Mutating a minibinder against a Vibrio helix-turn-helix protein

The binder covers a mostly helical surface of a Vibrio helix-turn-helix protein, where hydrophobic side chains lie among charged and polar ones. The binder, 86 residues long, meets this surface with its second and third helices and a phenylalanine-rich tail.

Target sequence: MTKKELHIYLMKEIMNTFSLIPKKAKQKEIAKILGISQPRVSELSRPEEFHYKFSIDKLLSLMEILNLQTSMKVLKGNSRKEVRKQIEELRGE

Starting design: QEEEEREVERFVRRIANNKSYDALKALLTELLRTLKRLVAELNDASDEEEEELIEEIIEDLVLIRAIRRILQEKGDDEDDDFFFAQ

Predicted starting complex, target first:
């Protein structure tokens, strides 16, 4: 597997996470969750065409946001607050 | 490849039945830390090192996906707000 194929794999993994929820998320909603613009989400959805616009480091930061969001489903209290702050930092909030 | 990824997911589900949510969260955090290290190594890797590093990265990503799916299923069935909650 090449670096290009890894970029494509990561972009697909990010977008596929949203297909796991019953309600199909619109690109505008995905953008808010990831902390990026809607045109950037559109580029994520076309990895064969736009893989060169995302560094692997950037893709991993987006994955970290998604993993922290998933973890929040099972967290409460101070642990939930701590994870929410981490998400805000990754989004640049 | 899809069939292999399903086999990994079935394996992780068997192990996860014996683990708490805190253990799964800790494993997910550790895998993410390992991924960040592997990517830093990948940026300076030779062509020979590159292929091995990418395979390690993919293996971790498959594990992360399996764990994430398990955590998502054990959350709330009202998943309309799962990713959109404040």
């Amino acid at each position: 597997m090449t670096k290009k194929e890894l970029h494509i794999y990561l972009m697909k993994e990010i977008m596929n996470t949203f297909s796991l929820i019953p309600k199909k998320a619109k690109q505008k909603e995905i953008a808010k969750i990831l902390g990026i613009s809607q045109p950037r989400v559109s580029e994520l959805s076309r990895p064969e065409e736009f893989h060169y616009k995302f560094s692997i480091d950037k893709l991993l930061s987006l994955m970290e946001i998604l993993n922290l969001q998933t973890s929040m489903k099972v967290l409460k209290g101070n642990s939930r607050k701590e994870v929410r702050k981490q998400i805000e930092e990754l989004r640049g909030e | 490849q899809e069939e292999e990824e399903r086999e990994v997911e079935r394996f992780v589900r068997r192990i996860a039945n014996n683990k708490s949510y805190d253990a799964l969260k800790a494993l997910l955090t550790e895998l993410l830390r390992t991924l960040k290290r592997l990517v830093a190594e990948l940026n300076d890797a030779s062509d020979e090192e590159e292929e091995e590093l990418i395979e390690e990265i993919i293996e971790d990503l498959v594990l992360i996906r399996a764990i994430r799916r398990i955590l998502q299923e054990k959350g709330d069935d009202e998943d309309d707000d799962f990713f959109f909650a404040q």

All structures and outcomes here are computational predictions, with no experimental check. Each design is compared with the working design, the best so far, and mutations always refer to the binder.

L28A+R68M ranks worse than the starting design. L28 rests against the target's N67, while R68 forms a salt bridge with E13 and hydrogen bonds to T17 and N67. Alanine shortens one side chain and methionine removes the other's polar end. No reliable bound structure emerges, and either mutation could be responsible.

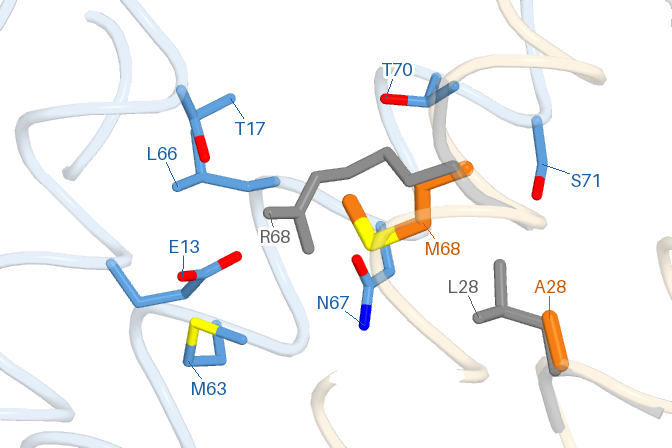
L28A+R68M overlaid on the earlier pose near target E13, T17 and N67, with old side chains gray, new ones orange and target residues blue. The close-ups each come from a single predicted structure, whose polar contacts are dashed; some don't hold up in repeat predictions, and the text doesn't count them.

V39H is predicted to be harmful. The valine sits in helix 2 against the target's I56 and L60. Histidine is larger and more polar, probably a poor match for that hydrophobic patch, and the binder's placement becomes uncertain.

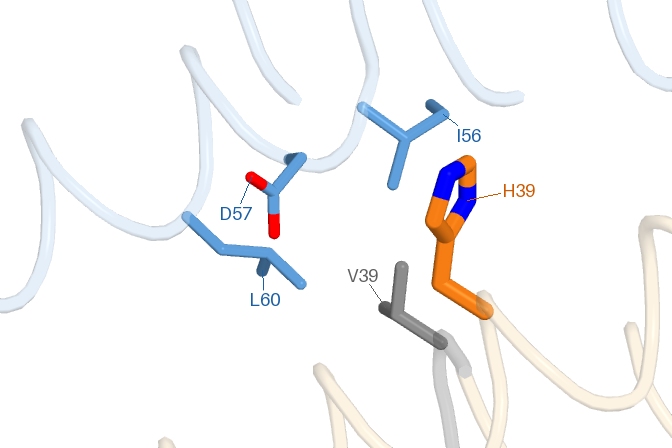
V39H beside target I56, D57 and L60.

E5S+R65D also ranks worse. E5, in helix 1, only grazes the target's Y9, but R65 in helix 3 pairs with its E13. Aspartate would turn that attraction into repulsion, a plausible cause, though the serine comes with it and the new contacts are unresolved.

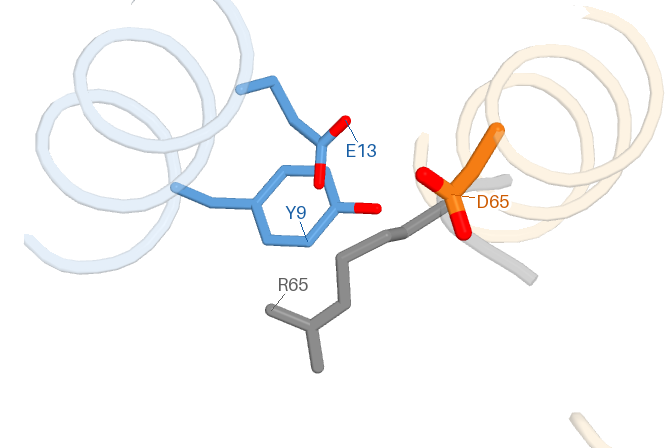
R65D with target Y9 and E13.

With E50R+I58F, the design ranks worse and has no dependable pose. In helix 3, E50 makes a salt bridge to the target's K3, and I58 lies against M1, L6 and Y9. Like charges facing each other, a crowding ring, or both may explain the result.

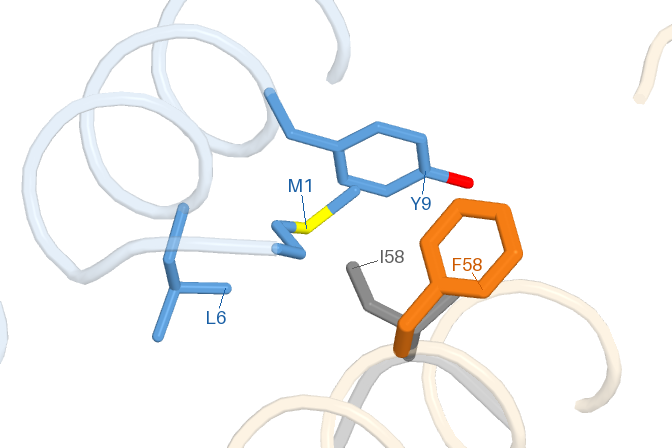
I58F overlaid on the earlier pose, near target M1, L6 and Y9.

D79G is predicted to be harmless, with no real gain, and is not kept. This tail aspartate brushes the target's K73, and glycine makes no consistent contact. Nearby, the binder's F82 picks up target M72 while its F83 leaves target L66, suggesting a tail that can rearrange at little cost.

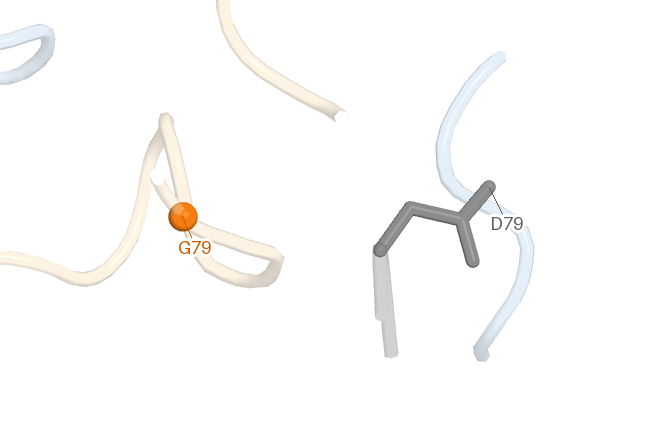
D79G with the old binder overlaid on the new pose and no target residue close enough to show.

V39M+I58D ranks worse. Methionine lengthens the side chain facing the target's I56 and L60, and aspartate brings a charge to its M1, L6 and Y9. Burying a charge is usually costly, but the complex is too uncertain to separate the effects.

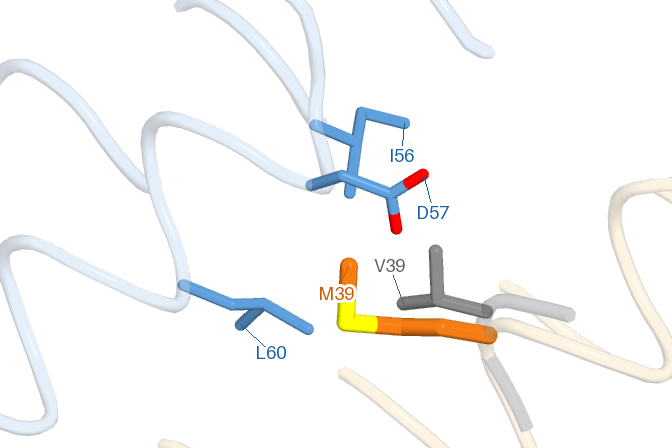
V39M overlaid on the earlier pose, near target I56, D57 and L60.

I54F is predicted to be harmful. This helix 3 isoleucine nestles among the target's M1, T2, K3 and L6. Phenylalanine is also hydrophobic, yet yields no trustworthy pose, so shape probably matters here too.

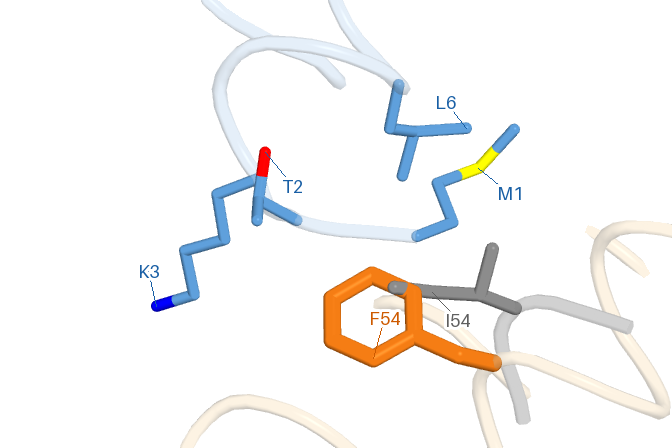
I54F among target M1, T2, K3 and L6.

The pair Q1I+L32I ranks worse, leaving the binding mode unsettled. Q1 has no lasting contact with the target, whereas L32 in helix 2 touches its E64 and N67. Isoleucine branches closer to the backbone than leucine and may fit less well, although Q1I cannot be excluded as the cause.

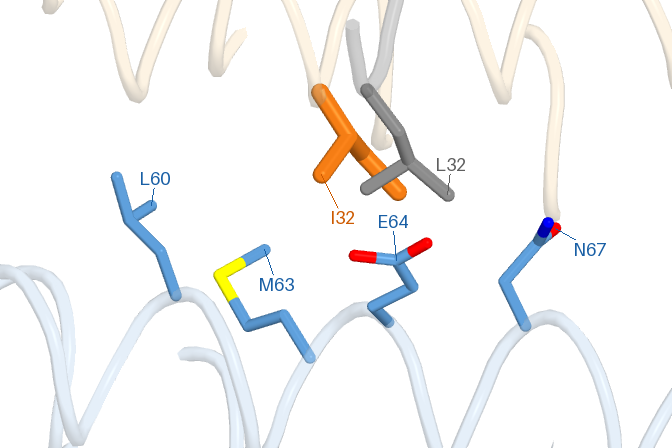
L32I facing target L60, M63, E64 and N67.

Y21L ranks better and becomes the working design. Both residues contact the target's V74 from helix 2, and a compact aliphatic side chain may suit that valine better. Elsewhere, the binder's E5 gains a hydrogen bond to target Y9, so the benefit need not be purely local.

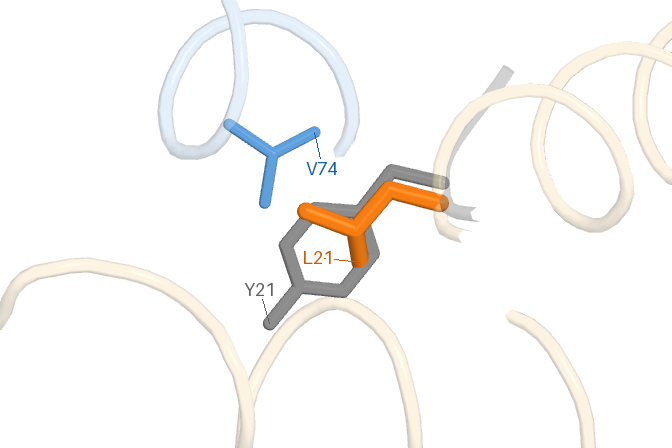
Y21L next to target V74.

R68F+D79G ranks far worse than this working design. The binder's D79 now has no stable partner on the target, but its R68 in helix 3 still bonds to E13, T17 and N67. Phenylalanine can supply none of those bonds, and the complex is no longer clearly defined.

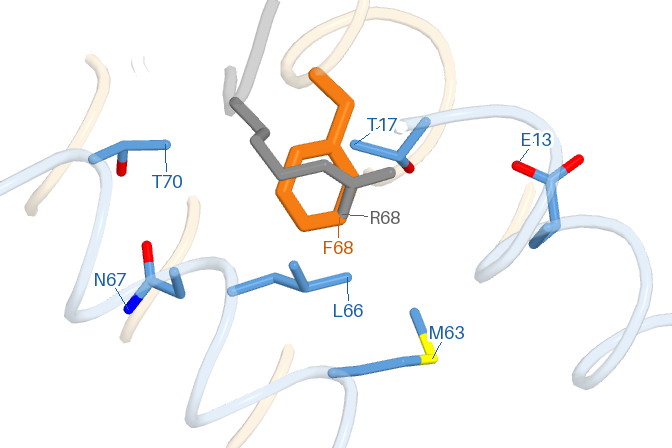
R68F, from R68F+D79G, near target E13, T17, N67 and T70.

R68F alone is also predicted to be very harmful, again without a credible pose. This isolates the mutation: it does the damage without D79G. The likely reason is the loss of arginine's salt bridge and hydrogen bonds, which would fit the earlier design containing R68M too.

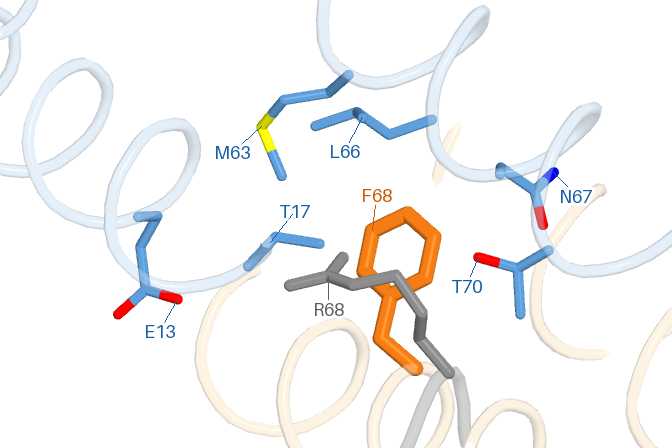
R68F alone, near target E13, T17, N67 and T70.

L42F+R65A ranks worse. In helix 2, phenylalanine keeps the leucine's contact with the target's K3 and adds L6. Alanine, however, gives up the salt bridge to target E13 and hardly reaches it. That loss may outweigh the added packing, but neither mutation is tested alone.

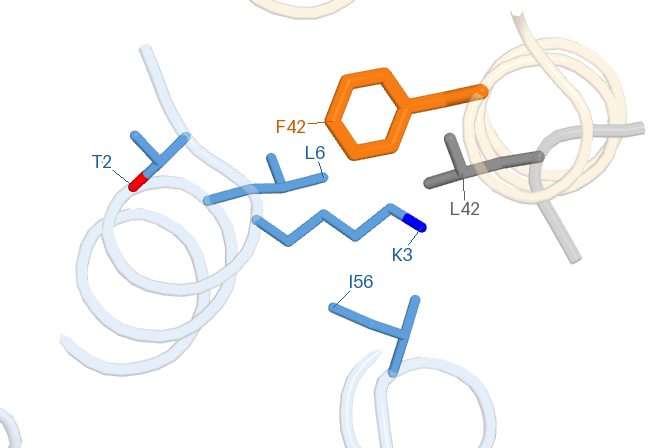
L42F near target T2, K3, L6 and I56.

I58V is predicted to be harmless but no better, so isoleucine stays. In the working design I58 touches the target's M1 and Y9, while the shorter valine retains only M1. A small hydrophobic trim seems tolerable here.

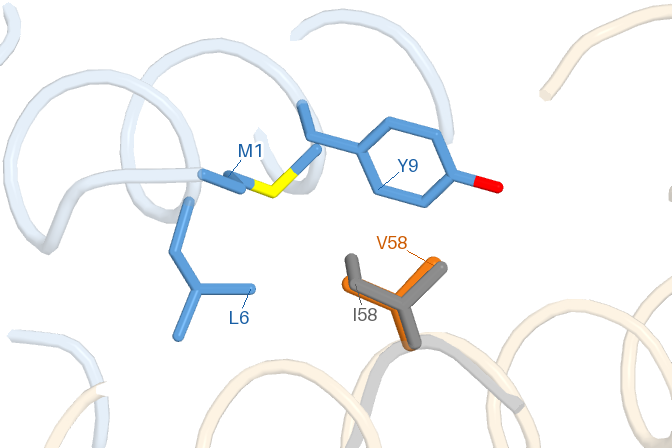
I58V with target M1, L6 and Y9.

K25V+T29A ranks far better, and both helix 2 mutations are carried forward. Valine keeps the lysine's contact with the target's L75 and adds S71, while position 29 has no regular target contact before or after. The binder's K36 also gains contact with target L60. Removing a charge beside a leucine may help, as may alanine's preference for helices, so the credit belongs to the pair.

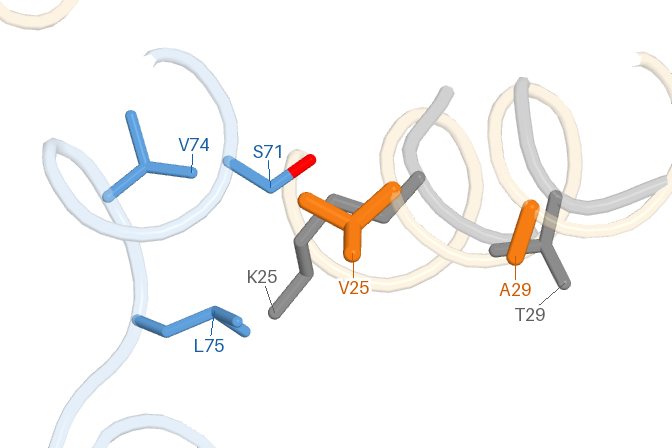
K25V+T29A with target S71, V74 and L75.

F83G ranks about the same and is left behind. At this stage the binder's F83 lies against the target's I21 and I33, contacts that glycine loses. The binder's F82 trades target K73 for T17, F18 and L66, and its F84 lets go of target E29. The shifting F82 may compensate for the missing ring.

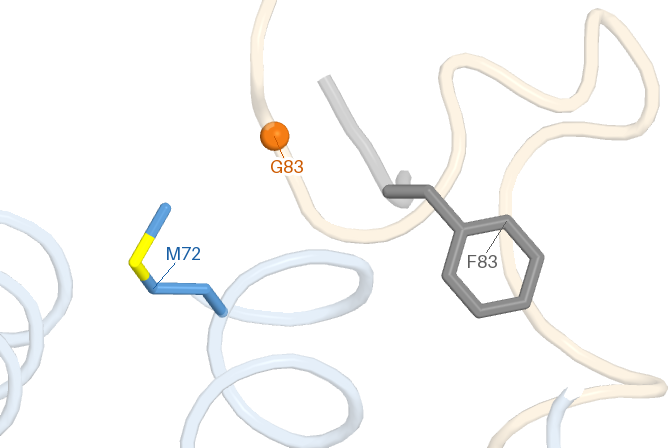
F83G with the old binder overlaid on the new pose, showing target M72.

L32F is predicted to be helpful and joins the working design. Where leucine touches the target's E64 and N67, phenylalanine reaches L60, M63 and E64. The binder's L61 also gains target M63, while its K36 loses target L60. The ring probably covers this hydrophobic patch more fully than leucine, or the isoleucine tried earlier, can.

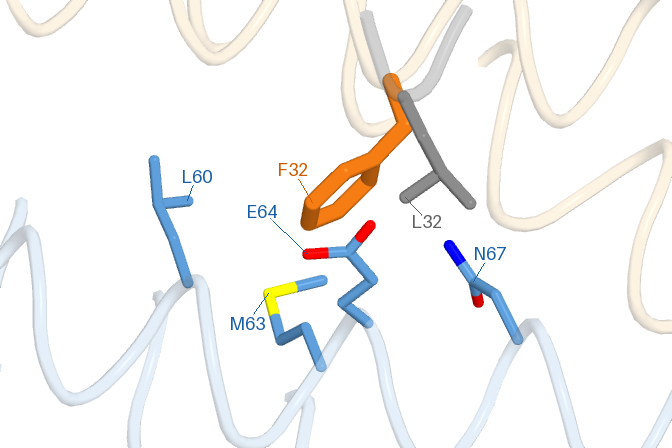
L32F facing target L60, M63, E64 and N67.

L61V leaves the ranking essentially unchanged and is not adopted. In helix 3, leucine contacts the target's Y9, L10 and M63, and valine exchanges L10 for E13. The binder's I58 meanwhile regains target L6, perhaps offsetting the smaller side chain.

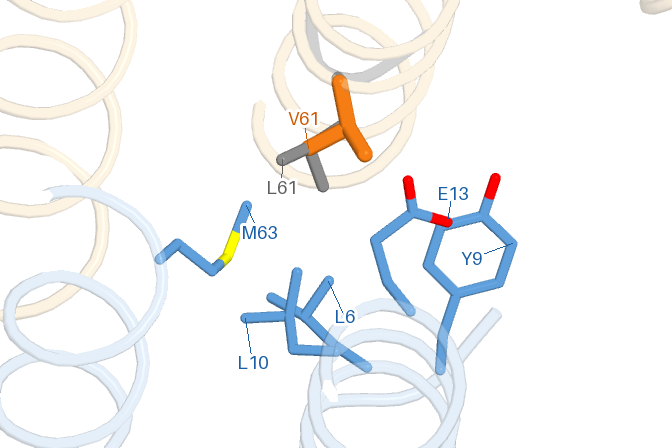
L61V among target L6, Y9, L10, E13 and M63.

The best design overall carries Y21L+K25V+T29A+L32F, all in helix 2. It ranks far better than the start, and its interface is predicted with confidence.

Final design: QEEEEREVERFVRRIANNKSLDALVALLAELFRTLKRLVAELNDASDEEEEELIEEIIEDLVLIRAIRRILQEKGDDEDDDFFFAQ

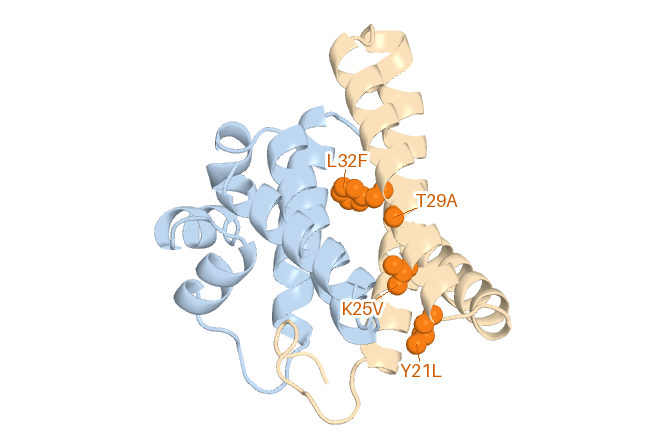
The final complex, with the target pale blue, the binder pale orange and side chains that differ from the start as orange spheres.

Against this target, the predictions favor hydrophobic side chains sized to each site. Along binder helix 2, that means leucine at 21 against target V74, valine at 25 against S71 and L75 (tested only with alanine at 29), phenylalanine at 32 over L60 and M63, and valine at 39 against I56 and L60. In helix 3, isoleucine at 54 suits the target's N-terminus, and binder positions 58 and 61 tolerate valine without gaining from it.

The predictions also favor keeping the polar links, most clearly binder R68 to target E13 and N67 and, on evidence from paired mutations only, binder R65 to target E13. The tail is more forgiving at 79 and 83. The choices to avoid are a hydrophobic replacement for R68, histidine at 39, phenylalanine at 54 and, more tentatively, a charge at 58 or one that faces a like charge on the target.